Biochemist: Which surface does this nanobody cover on its target, the putative catalytic core domain of a MazG NTP pyrophosphohydrolase from Oscillatoriales?

The target sequence is: MDFREYQHDATHQEIATIKFYKLCAIGLEQEARDINAQAKKLQSLEDIYLNKFKQHLADCLWFLTNIAHAVDLDLDSIVAENLSIRGQEEAIRIPEFESSTLGLDNQPVQES

The starting nanobody is: EVQLVESGGGLVQAGGSLRLSCVASGIVRRNQMFAWYRQPPGNERDWVATITISYAVYADSVKGRFTVSRDNAKNTLYLQMNSLEPEDTATYYCWDMQNGIWGQGTLVTVSS

The predicted pose of the binder on its target:
Amino acid sequence: MDFREYQHDATHQEIATIKFYKLCAIGLEQEARDINAQAKKLQSLEDIYLNKFKQHLADCLWFLTNIAHAVDLDLDSIVAENLSIRGQEEAIRIPEFESSTLGLDNQPVQES
Amino acid sequence: EVQLVESGGGLVQAGGSLRLSCVASGIVRRNQMFAWYRQPPGNERDWVATITISYAVYADSVKGRFTVSRDNAKNTLYLQMNSLEPEDTATYYCWDMQNGIWGQGTLVTVSS
């Protein structure tokens, strides 16, 4: 399944586009808040947490896809343009990820 | 997996009221978006209403007469139908929009 097939299967045509757009935007905002709240509590990579996290990501994708569809944007084109822009930029040196910057020092990585 | 079971349908006289229930028998996420549809005899399914965590939108034909609500503690959606008219006669379905899951439907017959 590619993004074009996903968008076809995940979208519905019979609902007013502006009202549905607004409902999906609210849903996406709430999903983002839920993801952040869960990320703050993440101490281990248990299967239960991963399954729940995957469901949040799937809902984000569903809301995002329906927002794009409501304004006649193809998810496939959005992704392709984003990758094209990133490919045109010179390789950006990513600063070494320091755990102290995010307050991750002294937190052990828990084996799953 | 979510399974949806509608109930509360029946025979009612014009001007009367009914409350339909849709019970989800599975894990129902807070951000799930649900809809009510109806299928009049010999016709296609028509959209009735959509409900999110905090908002509901209605088809023009039912606005002001129908109200959707949800009880997250009971994993139940409700459709309160007031001022029923014979053209409201249909099988009513609830729909989990993200999972693409329909209930079996409940028949509402409005007599004049």

Structural biologist: A mostly helical one, where the target's hydrophobic F20, L23, I26, W62 and F63 lie among polar residues such as E14, Q30, D34 and D59. Numbering is sequential along each chain rather than by an antibody scheme. All structures and outcomes here are computed from models of the interface, not measured.

Biochemist: The first step is R29T+R30S+Q98H. In the binder's CDR1, R29 and R30 form salt bridges with target D59 and D34, while Q98 in CDR3 rests on target W62. Do these replacements reduce predicted affinity?

Structural biologist: Yes, it seems to decrease, and the model finds no reliable pose. Threonine and serine cannot form salt bridges, but the loss can't be assigned to any single replacement. The starting design remains the baseline.

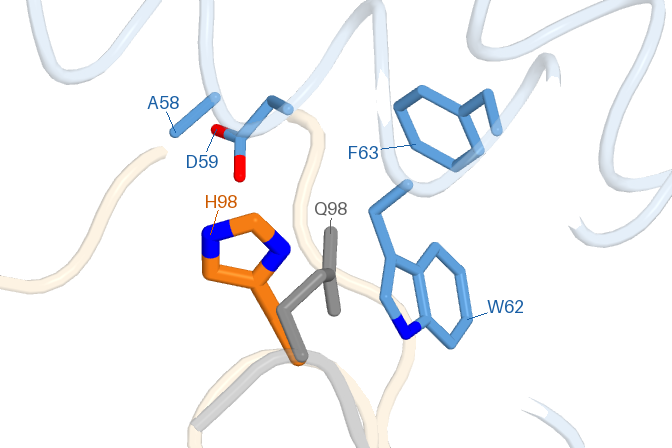
Q98H overlaid on the earlier pose near target D59, W62 and F63, with the old side chain gray, the new one orange and target residues blue. Here and below, any dashes link polar atoms that lie close in one sampled model; the discussion ignores those that don't recur across predictions.

Biochemist: R29Y+Y55V changes that same R29, plus CDR2's Y55, which lies against target L23 and I26. What's the predicted effect on binding?

Structural biologist: Negative. The binder's placement is uncertain, so I can only guess that valine covers the hydrophobic patch less well, or that tyrosine fits poorly at 29.

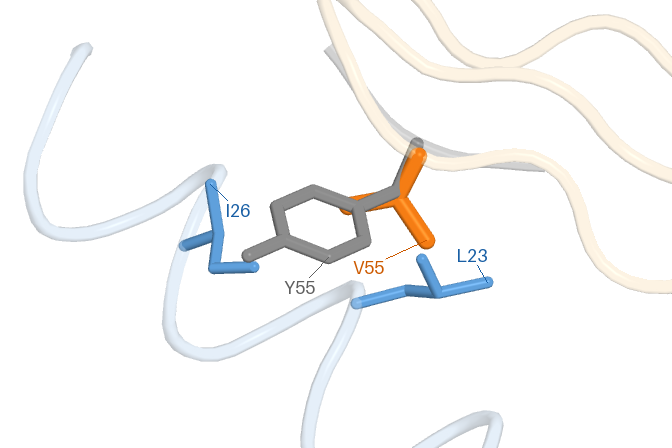
Y55V overlaid on the earlier pose, with target L23 and I26.

Biochemist: In CDR3, W95 touches target H12 and Q98 touches target W62. Does W95T+Q98F weaken or strengthen the modelled grip?

Structural biologist: Weakens it. Phenylalanine might seem a natural partner for tryptophan, but it arrives with a much smaller residue at 95, and no dependable pose separates their effects.

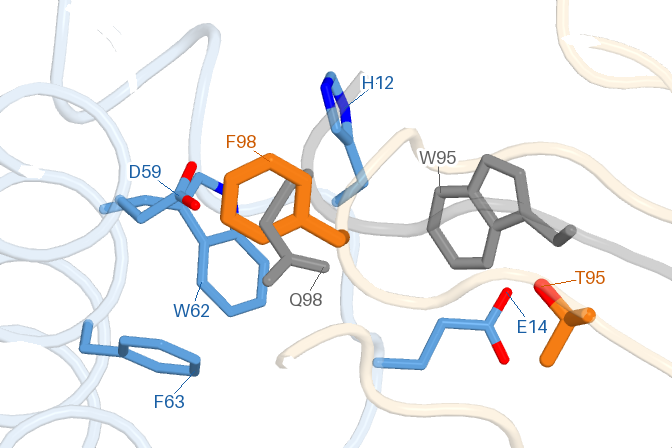
W95T+Q98F, with target H12, E14, D59, W62 and F63.

Biochemist: R29S+S54G+M97V removes the bridge to target D59, alters a CDR2 serine with no steady contact, and shortens a CDR3 methionine lying on target F20 and W62. Is it expected to enhance or reduce affinity?

Structural biologist: It's expected to reduce it. The complex is too uncertain for contacts to explain why.

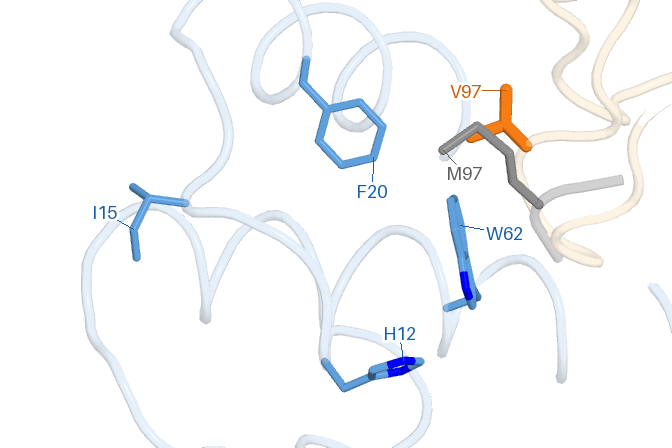
M97V, with target H12, I15, F20 and W62.

Biochemist: Comment on whether R29H+Y55W+W95A+Q98Y favours binding. The old side chains meet target Q55 and D59, L23 and I26, H12, and W62, respectively.

Structural biologist: It's predicted to disfavour binding, again without a trustworthy pose. So many changes in size and shape may be hard to accommodate together. The baseline is still the starting design.

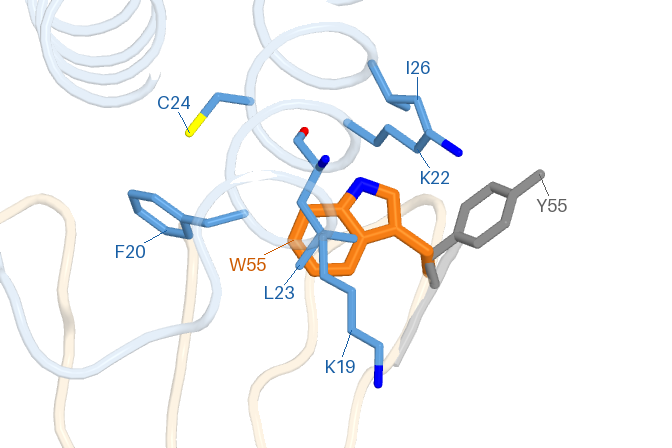
Y55W overlaid on the earlier pose, with target K19, K22, L23 and I26.

Biochemist: Next is T52V+I53V+Y55H+Q98H. In CDR2, T52 touches target L23, I53 has no steady partner, and Y55 covers target L23 and I26. Q98 is on target W62. Does predicted affinity fall?

Structural biologist: No, it seems to increase, and this becomes the baseline. V52 now nestles against target L23, I26 and F63, V53 reaches target Q30, and H55 keeps target I26. H98 hydrogen-bonds to target D59 and leans on W62 and F63. Binder R30, meanwhile, lets go of target Q30. Valine has threonine's shape without the hydroxyl, which plausibly suits this greasy patch, though the credit belongs to the set.

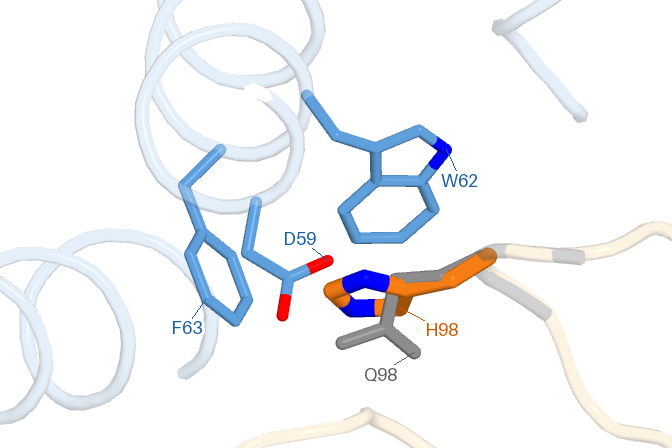
Q98H, with target D59, W62 and F63.

Biochemist: What's the predicted effect, of R29Q+T50L+V53I? R29 pairs with target D59, while CDR2's T50 touches target L23 and V53 touches target Q30.

Structural biologist: Negative, strongly so, with no credible pose. Leucine may crowd position 50, but it isn't tested alone.

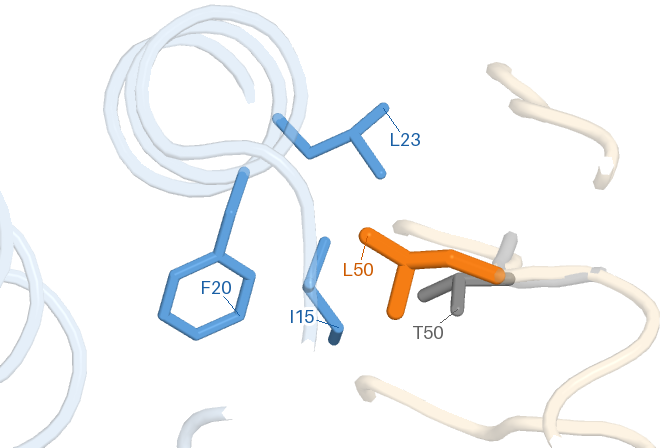
T50L overlaid on the earlier pose, with target I15, F20 and L23.

Biochemist: I27 in CDR1 only grazes target Q55, V52 sits against target L23, I26 and F63, and V53 against target Q30. Does I27Q+V52Y+V53W loosen or tighten the modelled grip?

Structural biologist: Loosens it greatly, and the binder has no settled position. I suspect that neighbouring aromatics are too bulky where valines lay close to the target helix.

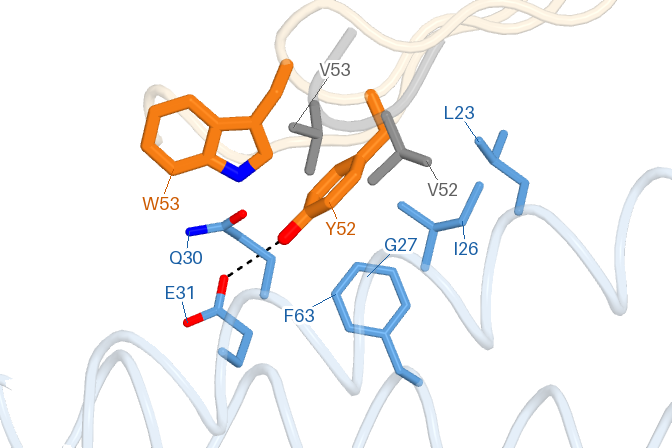
V52Y+V53W, with target L23, I26, G27, Q30 and F63.

Biochemist: R29Q+V52I+H55W changes the partner of target D59, the valine on target L23, I26 and F63, and the histidine on target I26. Is it expected to be affinity-enhancing or affinity-reducing?

Structural biologist: Expected to be sharply reducing. Added bulk in CDR2 could be responsible, but the pose is too doubtful to tell. The baseline stays.

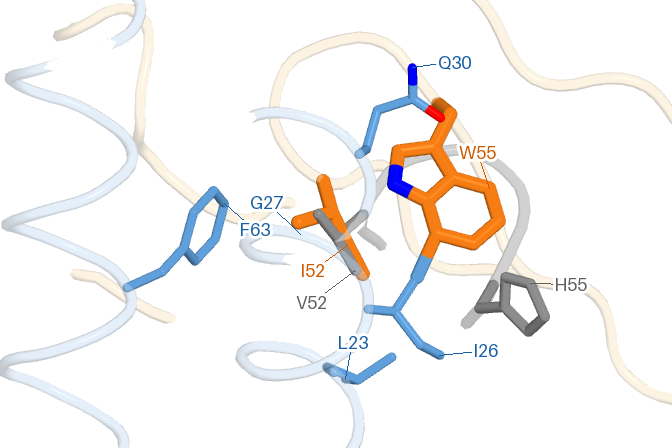
V52I+H55W, with target L23, I26, G27, Q30 and F63.

Biochemist: M97 lies on target F20 and W62, and H98 engages target D59, W62 and F63. Comment on whether M97V+H98Q favours or disfavours binding.

Structural biologist: It's predicted to do neither, so the baseline keeps M97 and H98. Both new residues touch only target W62, while the backbone of binder Y58 gains a hydrogen bond to target K19. That may compensate, or the lost contacts may matter little. Either way, H98 doesn't look indispensable.

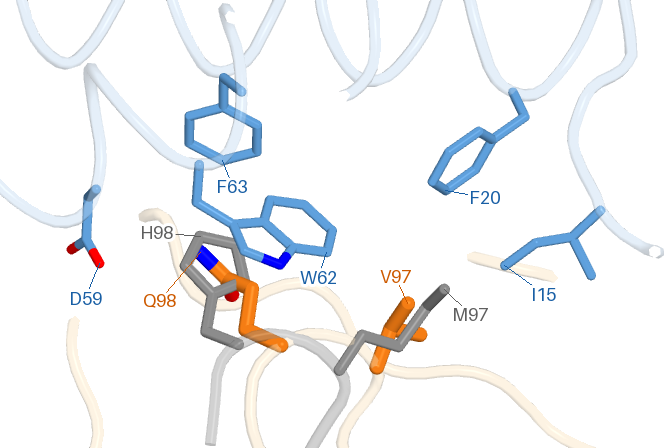
M97V+H98Q, with target I15, F20, D59, W62 and F63.

Biochemist: Does R29Q+R30F+V57A+M97E lower predicted affinity? The arginines bridge to target D59 and D34, CDR2's V57 touches target K19 and L23, and M97 touches target F20 and W62.

Structural biologist: Yes, it seems to drop steeply, and no convincing complex emerges. Removing positive charges while adding a negative one probably suits this acid-rimmed surface poorly.

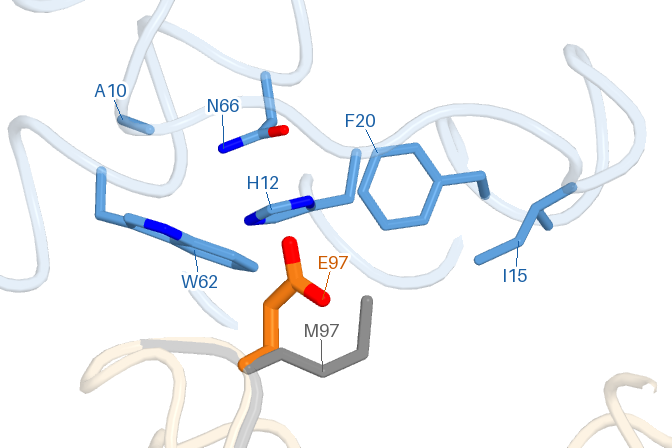
M97E overlaid on the earlier pose, with target H12, I15, F20 and W62.

Biochemist: Now R29G+S54G. R29 lies along target Q55 and D59, salt-bridging the latter, and S54 has no lasting contact. The predicted effect?

Structural biologist: Positive, making this the baseline. G29 merely brushes those target residues, and G54 still has no steady partner. Binder Q32 now hydrogen-bonds to target D59, while binder V57 leaves target K19. Glycine may let the loops settle differently, with Q32 taking over from the arginine. The bridge at 29 appears dispensable here, so its loss alone is a doubtful explanation for the earlier setbacks.

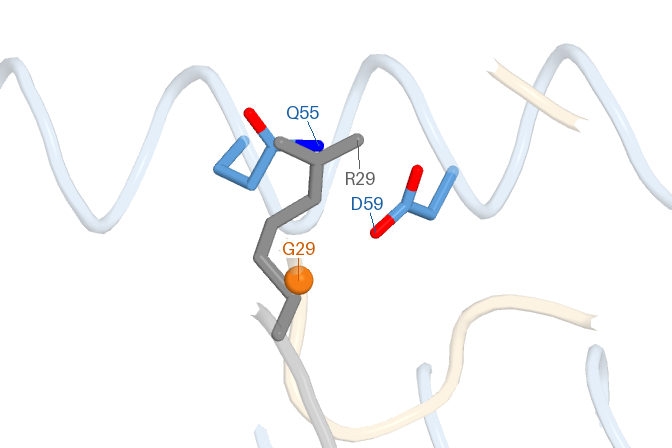
R29G, with target Q55 and D59.

Biochemist: In this baseline, V52 contacts target L23 and F63, V53 contacts target I26 and Q30, and Y58 skims target K19. Does V52P+V53L+Y58F weaken or strengthen the modelled hold?

Structural biologist: Weakens it severely, leaving the pose unresolved. Proline restricts the backbone and leucine needs more room, so CDR2 may lose its fit.

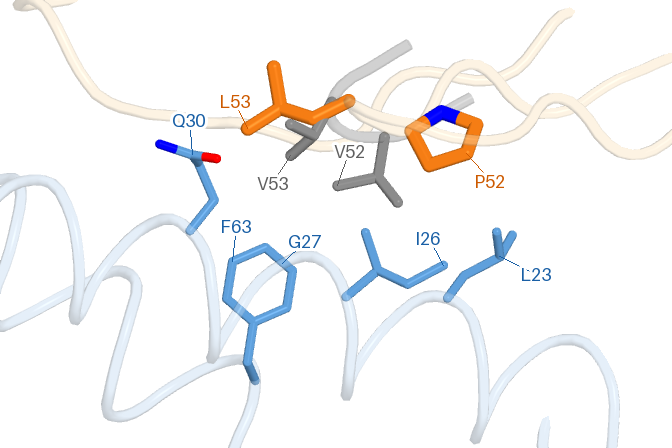
V52P+V53L overlaid on the earlier pose, with target L23, I26, Q30 and F63.

Biochemist: V57 now rests on target L23, W95 on target I15, and M97 on target F20 and W62. Is V57D+W95Y+M97K expected to raise or lower affinity?

Structural biologist: Expected to raise it, and all are carried into the baseline. K97 forms a salt bridge with target E14, lies against W62 and makes a backbone hydrogen bond with it. D57 touches target K19, though without a salt bridge. Y95 only grazes target Q13, and binder T50 leaves target L23. Lysine plausibly keeps a methionine-like stem on the aromatic ring while offering a charge to the glutamate, but its share of the gain isn't isolated.

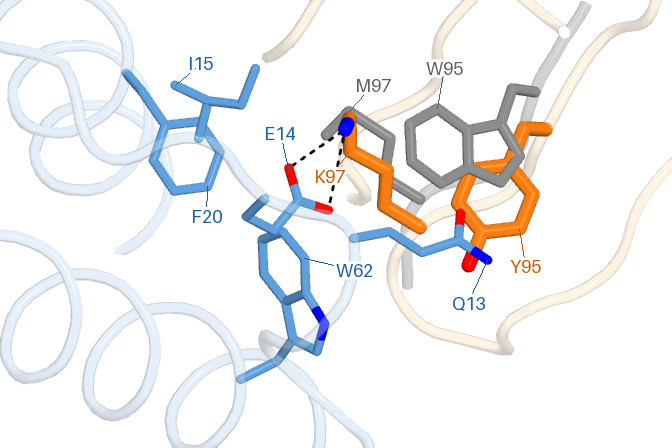
W95Y+M97K, with target Q13, E14, I15, F20 and W62.

Biochemist: Comment on V52I+V53H+Y95L. The valines cover target L23, F63, I26 and Q30, and Y95 is just within reach of target Q13. Is binding favoured?

Structural biologist: It's predicted to be heavily disfavoured, so the baseline stands. I52 keeps target L23 and F63, but H53 holds only target Q30, and L95 has no steady contact. Although binder T50 regains target L23, binder Q32 loses target D59 and K97 packs less against target E14. Larger CDR2 residues may shift the binder enough to disturb distant contacts.

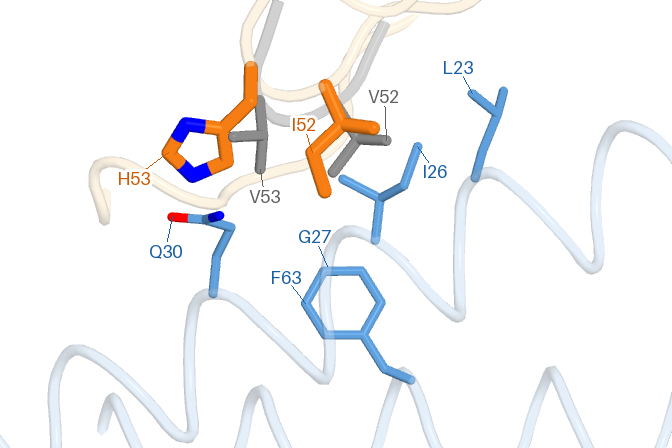
V52I+V53H, with target L23, I26, G27, Q30 and F63.

Biochemist: G29 is barely in contact with target Q55 and D59, Q32 hydrogen-bonds to that D59, V52 meets target L23 and F63, and H55 meets target I26. Does G29H+Q32N+V52M+H55W reduce predicted affinity?

Structural biologist: Yes, it seems to decrease a great deal, with no pose I'd rely on. Asparagine may be too short for target D59, and the other replacements all add bulk.

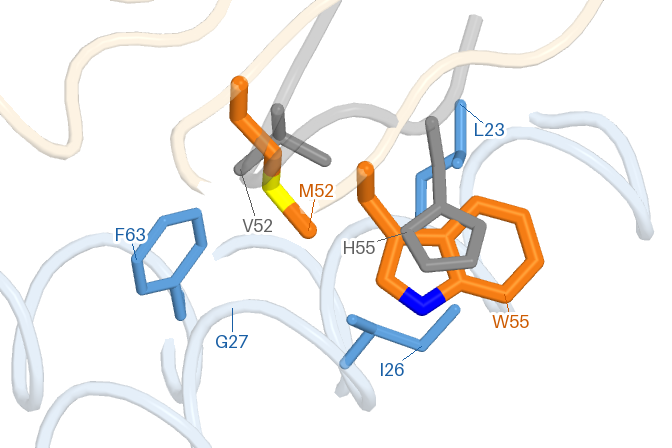
V52M+H55W, with target L23, I26, G27 and F63.

Biochemist: And Q32R+V52I+V53Q, replacing the glutamine bonded to target D59 and the valines on target L23, F63, I26 and Q30? What's the predicted effect?

Structural biologist: Negative, by a wide margin. R32 does form a salt bridge with target D59, and I52 keeps its partners, but Q53 touches target Q30 without I26. The contacts don't fully explain so large a drop, though enlarging 52 and 53 again accompanies one.

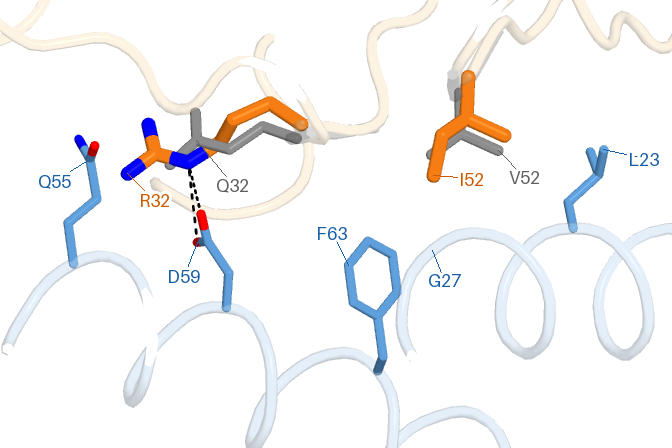
Q32R+V52I, with target L23, G27, Q55, D59 and F63.

Biochemist: Which design comes out best overall?

Structural biologist: The baseline carrying R29G+T52V+I53V+S54G+Y55H+V57D+W95Y+M97K+Q98H. It is predicted to bind far better than the start, with a confidently modelled interface.

Its sequence is: EVQLVESGGGLVQAGGSLRLSCVASGIVGRNQMFAWYRQPPGNERDWVATIVVGHADYADSVKGRFTVSRDNAKNTLYLQMNSLEPEDTATYYCYDKHNGIWGQGTLVTVSS

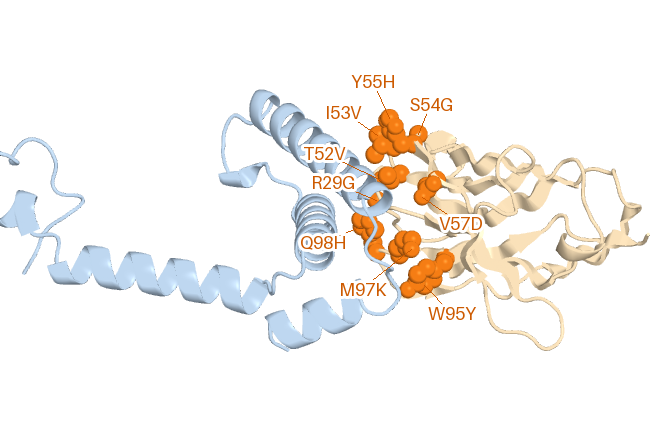
The whole final complex, with the target pale blue, the binder pale orange and side chains that differ from the start as orange spheres.

Biochemist: So what does this target want from a binder?

Structural biologist: The predictions favour compact hydrophobic residues in the middle and matched polar groups around them. Binder valines at 52 and 53 cover target L23, F63, I26 and Q30, with H55 also on I26. Binder M33 lies on target F20, L23, C24 and W62, and binder N31 hydrogen-bonds to target E31 and D34, though neither is ever varied.

Around that core, the models favour a long, positive side chain at binder 97 for target E14 and W62, and hydrogen-bonding residues such as binder Q32 and H98 for target D59. Glycines at 29 and 54 and aspartate at 57, beside target K19, belong to favoured combinations.

They argue against enlarging the valines at 52 and 53, putting tryptophan at 55, or assuming that an extra salt bridge ensures a gain. Since every step combines replacements, these preferences remain inferences.